Engineer: The target is a short chain dehydrogenase-like proteobacteria domain-containing protein from Erythrobacter, or possibly one domain of it: MTLAQYHVSDLPEGPLQASAVFFAGHLDAVREAMGKGDLVIVLPPAGPDHTDWRQSLARDLARDAAPTRVNVIGAGDETQCRALIGYLAGAKGVTGHYAQTHD

The starting design is an 84-residue minibinder: MEFFKGVKFSEEELFKLFSFYSAFLDKLMKKIEKAVNEGNEEEMEKIKKIHNFAHKIFSEIADENLSEEEILYYEKKYIPSLDD

A model of the two together, with the target as the first chain:
Amino acid sequence: MTLAQYHVSDLPEGPLQASAVFFAGHLDAVREAMGKGDLVIVLPPAGPDHTDWRQSLARDLARDAAPTRVNVIGAGDETQCRALIGYLAGAKGVTGHYAQTHD
Amino acid sequence: MEFFKGVKFSEEELFKLFSFYSAFLDKLMKKIEKAVNEGNEEEMEKIKKIHNFAHKIFSEIADENLSEEEILYYEKKYIPSLDD
């Protein structure tokens, strides 16, 4: 079973600007996608200064979507990102997590 | 598999089980993240098998003891489990 994916290709480098852009530009589409089933949100790679807003995003979306699963990935390496998405597809009960693949 | 058919747990026991399972899933998620980043496919498959078995057991306990609405309540309460 494949897991639906919502990819965000570009976000500003600063965490405040990135979160603002995400909520202004992507939140409505993400909420619509969550209405169709389990979802993973794939964000660009980011440093540790983005972790707080990305973790909070995953938690709040998962609470809103339950029992639908919602998780967030910071995608460094494409192959590792696909492997992590493959795990999440079969990981019943795993929701509200933010994980990163590394370069 | 019906390990817990007809087995009832108290409200306190169910709360502890949900807490433990939530923390268990968090630990598995950290382990899978590490395995993926290391390219360790063998460890990834081991983690998948552990998860599938644990989920089957927990789901059986939840279904035997809780209504669909009660299960949703507990799921929302423990999303996400406490990290750190």

How does it sit?

Analyst: The structures, and every verdict on whether binding rises, falls or holds, are computed rather than measured. The binder's first helix lies across a target helix bearing Leu84, Tyr87 and Leu88 and a strand including His97 and Gln100. Its second helix meets target Tyr87, Ala91 and Lys92. Its third helix and the loop after it reach target Arg59, Arg63, Ala66 and Pro67.

Engineer: Is glutamine in place of binder Val36, with leucine in place of Lys76, expected to enhance or reduce affinity?

Analyst: It is expected to reduce it greatly. Val36, in the first helix, nestles against target Gln80, Ala83 and Leu84, while Lys76, in the third, rests on target Ala66. A longer, polar side chain may fit the valine's largely nonpolar site poorly, but this design cannot be placed reliably, so the cause is uncertain.

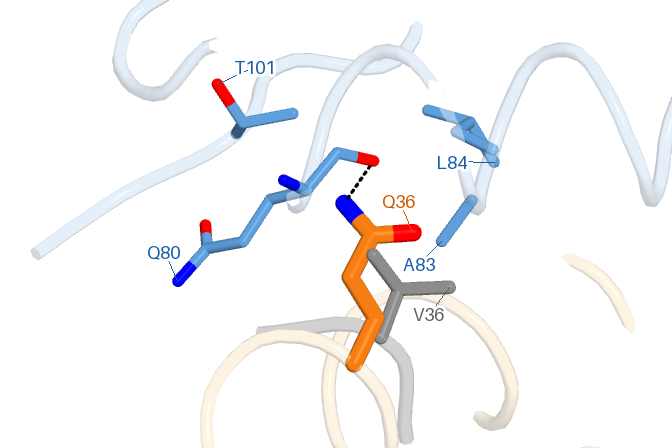
Glutamine in place of binder Val36, near target Gln80, Ala83 and Leu84, with the old side chain gray, the new orange and target residues blue. These views use one predicted model apiece and draw its polar contacts as dashes; the text counts only contacts that most of the models share.

Engineer: How does phenylalanine in place of Tyr21, with arginine in place of Glu33, look for binding?

Analyst: Poor; predicted binding deteriorates. In the first helix, Glu33 lies against target Ala99 and hydrogen-bonds to the backbone of target Gln100. Arginine only grazes them, perhaps because its side chain cannot accept that bond. Phenylalanine loses a faint contact with target Lys92. The starting design remains the baseline.

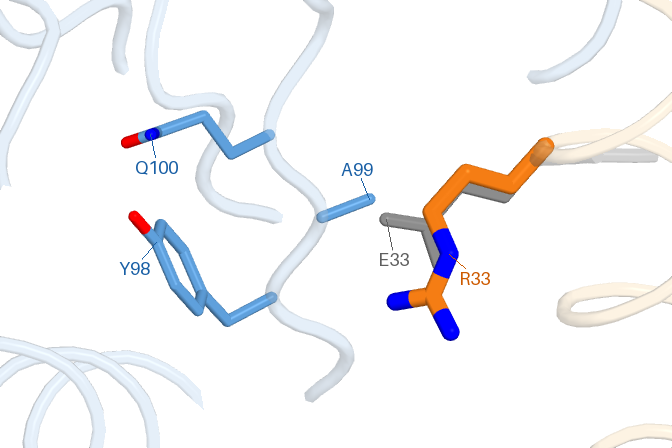
Arginine in place of binder Glu33, beside target Tyr98, Ala99 and Gln100.

Engineer: With glutamine in place of Glu75 and asparagine in place of Ile79, is the binder a weaker or stronger partner?

Analyst: Stronger, the predictions suggest, and this becomes the baseline. Position 75, in the third helix, goes from brushing target Pro67 to resting on target Ala66. In the loop, Ile79's contacts with target Ala62, Arg63 and Thr95 give way to a light touch on target Arg59. Binder Lys76 gains hydrogen bonds to the target backbone at Asp64 and Ala66, so this end may settle more favorably.

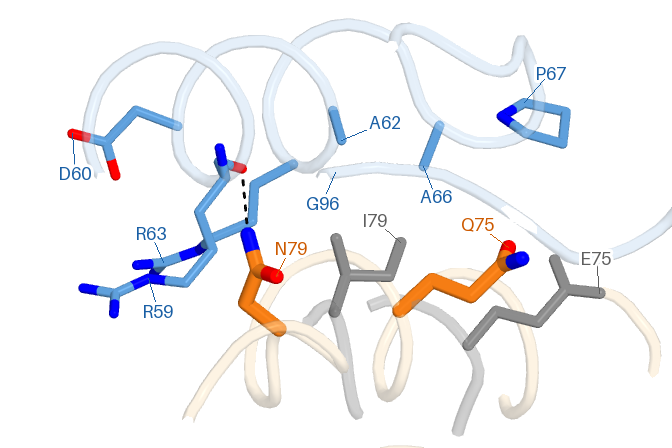
Asparagine in place of binder Ile79 and glutamine in place of Glu75, near target Arg59, Arg63, Ala66 and Pro67.

Engineer: Could tyrosine in place of His51, with glutamate in place of Leu72, boost binding?

Analyst: No, it is predicted to reduce binding sharply. Tyrosine, in the second helix, retains histidine's contacts with target Ala91 and Lys92 and bonds to the backbone of target Gly93, but loses target Val94. Position 72, in the third helix, moves from target Ala66 to Pro67. A bulkier ring or a charge against nonpolar surface could each be costly.

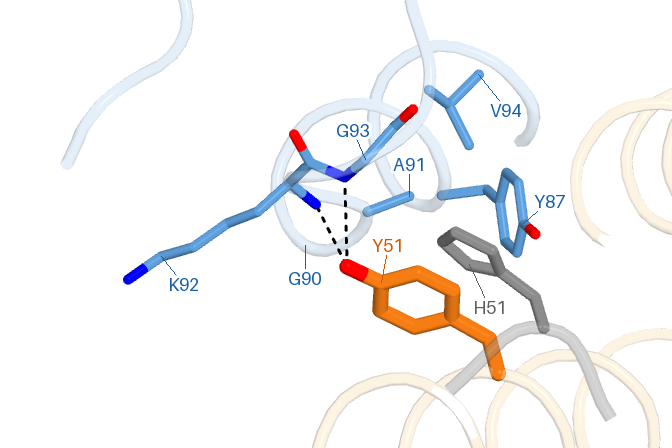
Tyrosine in place of binder His51, near target Tyr87, Ala91, Lys92 and Gly93.

Engineer: What does aspartate in place of His55, again with glutamate in place of Leu72, do to the strength of the complex?

Analyst: It weakens the modelled complex. Aspartate keeps the second helix's contact with target Lys92, while Glu72 leaves target Ala66 and scarcely reaches Pro67. Both designs with Glu72 also part binder Gln75 from target Ala66, suggesting that leucine suits this patch better, though neither isolates it.

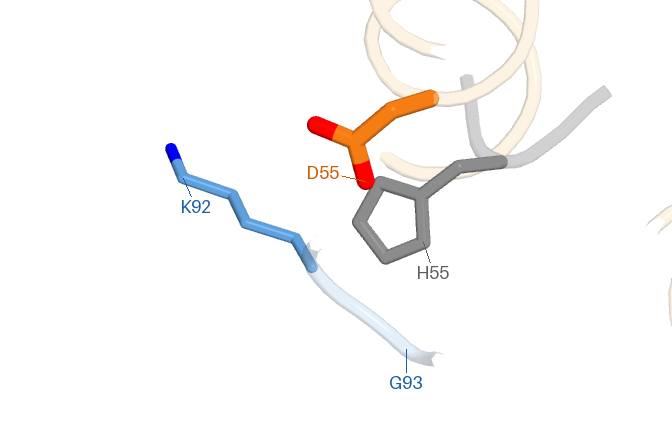
Aspartate in place of binder His55, beside target Lys92 and Gly93.

Engineer: Should leucine in place of Glu33, with glutamate in place of His55, enhance or reduce affinity?

Analyst: A reduction is expected. Leucine lies against target Ala99 and Thr101, but its hydrocarbon side chain cannot keep the hydrogen bond to target Gln100. Binder Asn37 loses its bonds to target Gln100 and His102 as well. Glu55 still meets target Lys92, and any charge attraction apparently fails to compensate.

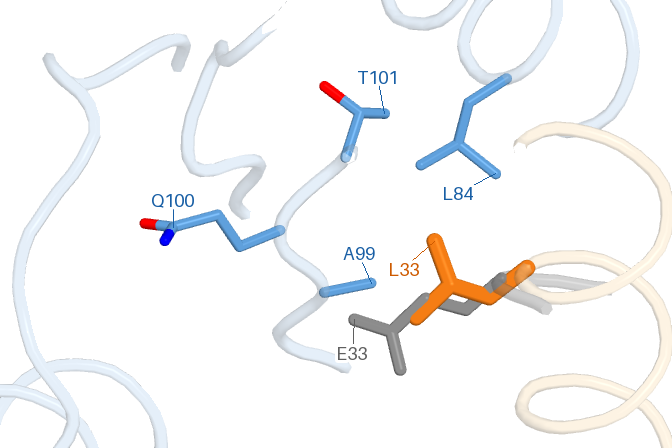
Leucine in place of binder Glu33, near target Leu84, Ala99, Gln100 and Thr101.

Engineer: How does histidine in place of Lys76, with glutamine in place of Leu82, look?

Analyst: Poor; computed binding declines. Lys76 hydrogen-bonds to the target backbone at Arg63, Asp64 and Ala66, and histidine keeps only the Arg63 bond. Lysine's reach and flexibility probably suit those carbonyls better. In the loop, Gln82 finds target Gln55, where leucine has no lasting partner.

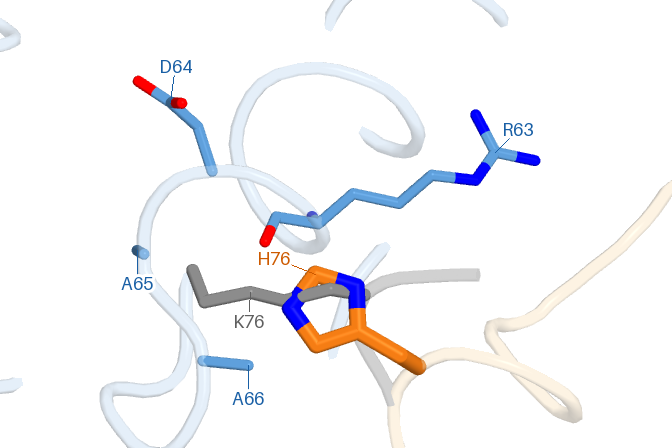
Histidine in place of binder Lys76, alongside target Arg63 through Ala66.

Engineer: Is the design with isoleucine in place of Lys48 and aspartate in place of Asn52 a weaker or stronger partner?

Analyst: Weaker, by prediction. Both sit in the second helix. Isoleucine leans on target Tyr87 as lysine does, and aspartate loses only a marginal contact with target Gly90. The pair makes the helix more negative, but the contacts offer no clear explanation.

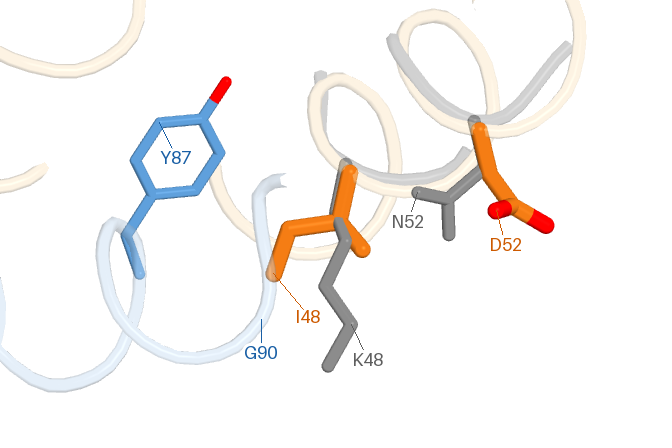
Isoleucine in place of binder Lys48 and aspartate in place of Asn52, near target Tyr87 and Gly90.

Engineer: Could lysine in place of Glu42, with isoleucine in place of Pro80, boost binding?

Analyst: Yes, a boost is predicted, and both join the baseline. Position 42, in the second helix, has no stable target contact either way. Pro80 rests on target Thr95, whereas isoleucine just skims it and target Gly93. However, binder Ser81 now meets target Arg69 and forms a backbone-to-backbone hydrogen bond with target Gly93. Removing proline's rigid ring may let the loop rearrange.

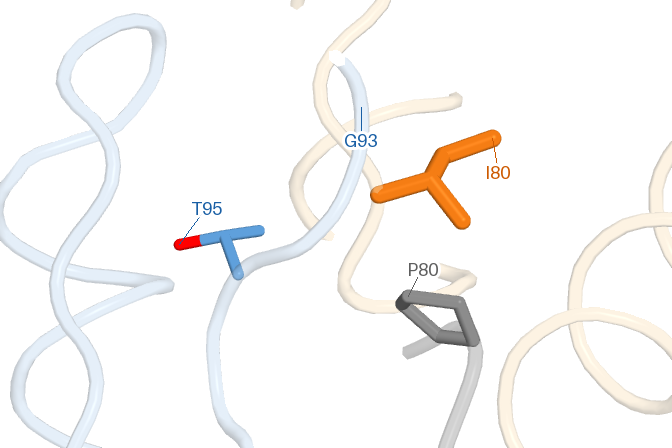
Isoleucine in place of binder Pro80, near target Gly93 and Thr95, with the old binder overlaid on the new pose.

Engineer: What does glutamate in place of Asn37, with phenylalanine in place of Leu72, do to the complex?

Analyst: Nothing notable to its predicted strength, so the baseline stays. Asn37, in the first helix, hydrogen-bonds with target Gln80, Gln100 and His102; glutamate merely brushes Gln80 and His102. Phenylalanine loosens the contact with target Ala66. New bonds from binder Asn79 to target Arg59 and Arg63 may offset those losses.

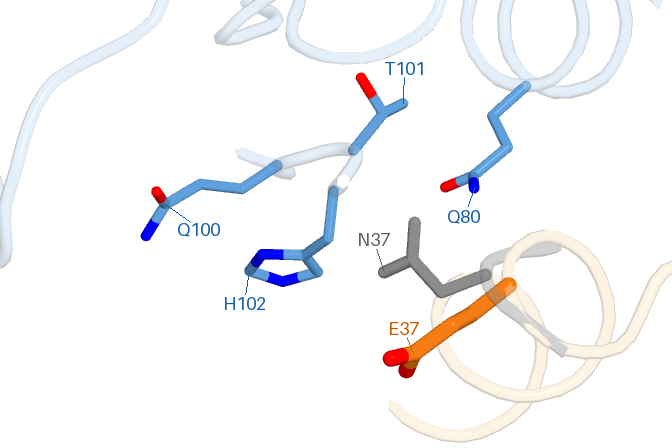
Glutamate in place of binder Asn37, near target Gln80, Gln100, Thr101 and His102.

Engineer: Is glycine in place of Glu33, with glutamine in place of Ile80, expected to enhance or reduce affinity?

Analyst: A large reduction is expected, and no dependable bound arrangement emerges. Glycine removes the side chain that engages target Ala99 and Gln100, and it tends to destabilize helices. That is a plausible cause, although replacing Ile80 beside target Gly93 and Thr95 may contribute.

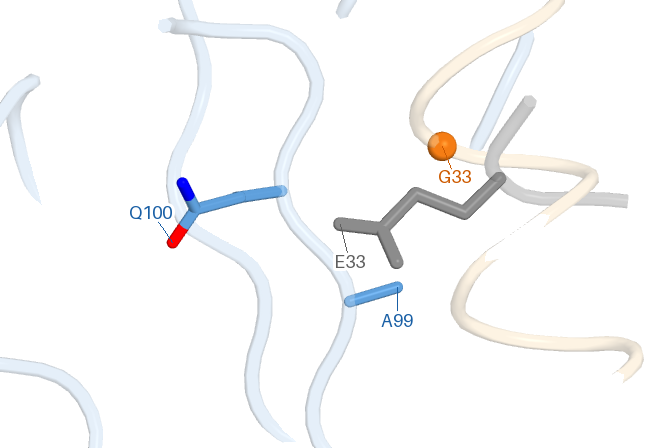
Glycine in place of binder Glu33, beside target Ala99 and Gln100.

Engineer: How does lysine in place of Ile71, with asparagine in place of Ser81, look for binding?

Analyst: Promising: predicted binding improves greatly, and both carry forward. Asparagine preserves serine's contacts with target Arg69 and Gly93 and adds a hydrogen bond to the backbone of target Pro67, plausibly because its amide reaches farther. Binder His51 switches its bond from the backbone of target Lys92 to Gly93. Position 71, in the third helix, makes no steady contact before or after, but lysine may still share the credit.

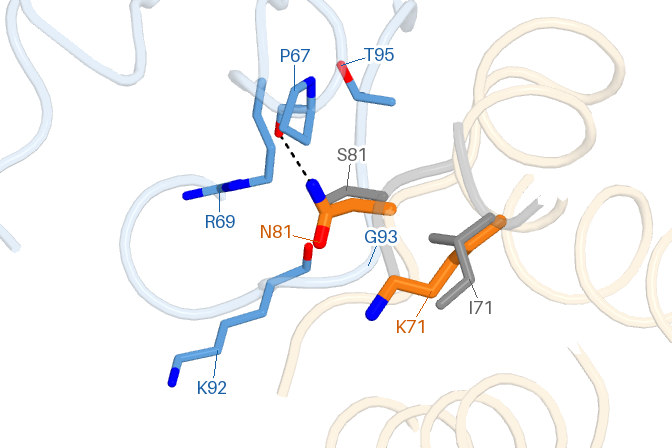
Asparagine in place of binder Ser81 and lysine in place of Ile71, with target Pro67, Arg69 and Gly93.

Engineer: With valine in place of Asn79 and glycine in place of Ile80, is the binder a weaker or stronger partner?

Analyst: Much weaker, as modelled. Valine extends asparagine's contact with target Arg59 to Ala62 and Arg63, and glycine trades isoleucine's light contacts for a backbone bond with target Thr95. These gains do not explain the decline. Glycine may make the loop too flexible, and binder His51 and His55 each lose an interaction with target Gly93.

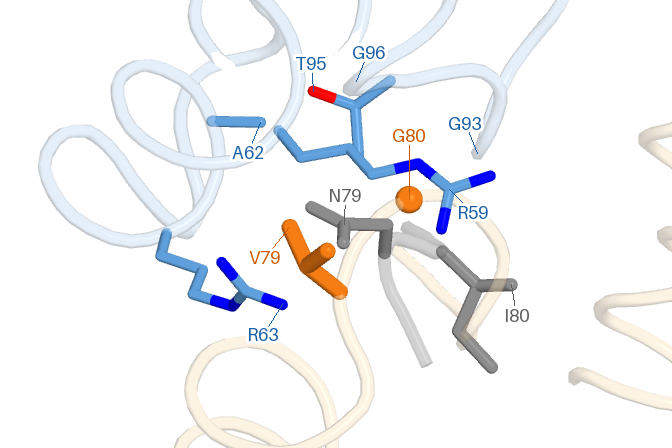
Valine in place of binder Asn79 and glycine in place of Ile80, near target Arg59, Ala62, Arg63 and Thr95.

Engineer: Could leucine in place of Tyr21, with glutamate in place of Gln75, boost binding?

Analyst: No, predicted binding falls steeply. Leucine loses tyrosine's slight contact with target Gly93, while position 75 grazes target Pro67 either way. Such small changes leave the result unexplained; the tyrosine may support the binder's fold, or the restored charge may be unfavorable.

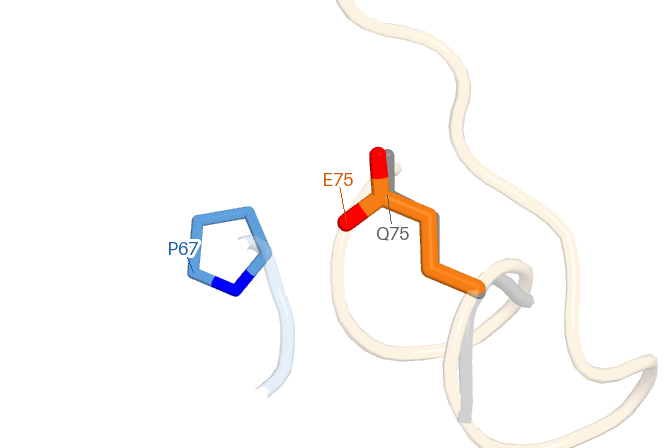
Glutamate in place of binder Gln75, beside target Pro67.

Engineer: What does leucine in place of Ile32, with arginine in place of Lys77, do to the strength of the complex?

Analyst: It is computed to weaken it greatly. Leucine keeps isoleucine's contact with target Tyr87 and adds Leu84. Along the same first helix, though, Asp26 loses its bond to target His97, Met29 leaves target Leu88, and Val36 leaves target Ala83. The different branching may shift the helix. Arginine, in the third helix, also gives up a faint contact with target Arg63.

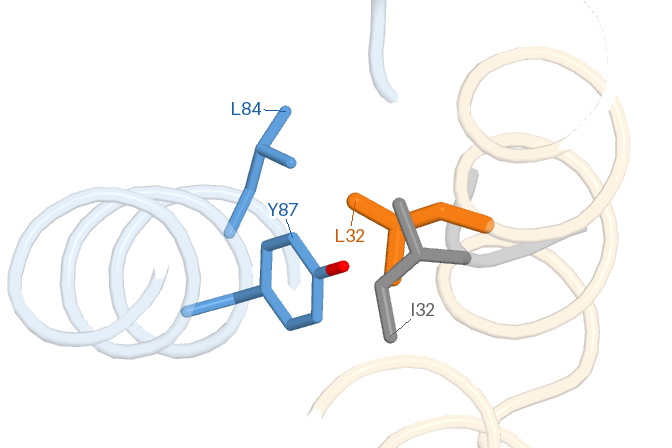
Leucine in place of binder Ile32, near target Leu84 and Tyr87.

Engineer: Is phenylalanine in place of Tyr21, with tyrosine in place of Asp26, expected to enhance or reduce affinity?

Analyst: It is expected to reduce it substantially. Tyr26 rests against target His97 without aspartate's hydrogen bond, and Phe21 no longer brushes target Gly93. The lost bond is a reasonable suspect, but every design replacing Tyr21 also fares worse, so either substitution could matter.

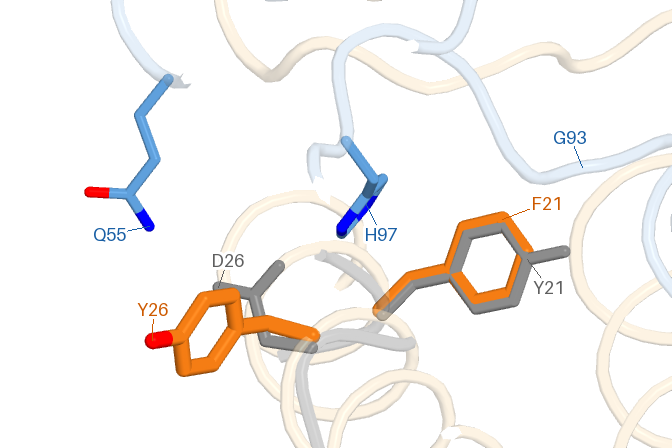
Tyrosine in place of binder Asp26 and phenylalanine in place of Tyr21, near target Gln55, Gly93 and His97.

Engineer: Which design is best overall?

Analyst: The one carrying lysine in place of both Glu42 and Ile71, glutamine in place of Glu75, asparagine in place of both Ile79 and Ser81, and isoleucine in place of Pro80. Its interface is confidently modelled, and its predicted binding is far better than the starting design's.

Its sequence is: MEFFKGVKFSEEELFKLFSFYSAFLDKLMKKIEKAVNEGNEKEMEKIKKIHNFAHKIFSEIADENLSEEEKLYYQKKYNINLDD

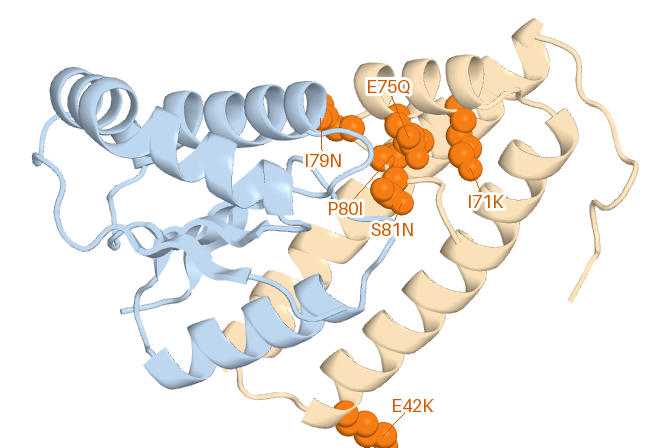
The whole final complex, with the target pale blue, the binder pale orange and side chains that differ from the start as orange spheres.

Engineer: What does this target want from a binder?

Analyst: The predictions favor keeping nonpolar Met29, Ile32 and Val36 against target Leu88, Tyr87 and Leu84, with hydrogen-bond acceptors Asp26 and Glu33 facing the target strand. Binder Asn37 bonds there too, though its loss seems possible to offset. They favor His51 and His55 beside target Lys92 and Gly93, nonpolar Leu72 on target Ala66, and long, flexible Lys76 reaching the target backbone. Around the binder's loop, they favor neutral amides at 75, 79 and 81, and isoleucine at 80.

They disfavor designs that strip the acceptors from binder positions 26 or 33, put glycine at 33 or 80, add acidic residues at 52, 55, 72 or 75, or replace Tyr21, Ile32 or Val36. Because the substitutions come in pairs, each single-position preference remains an inference.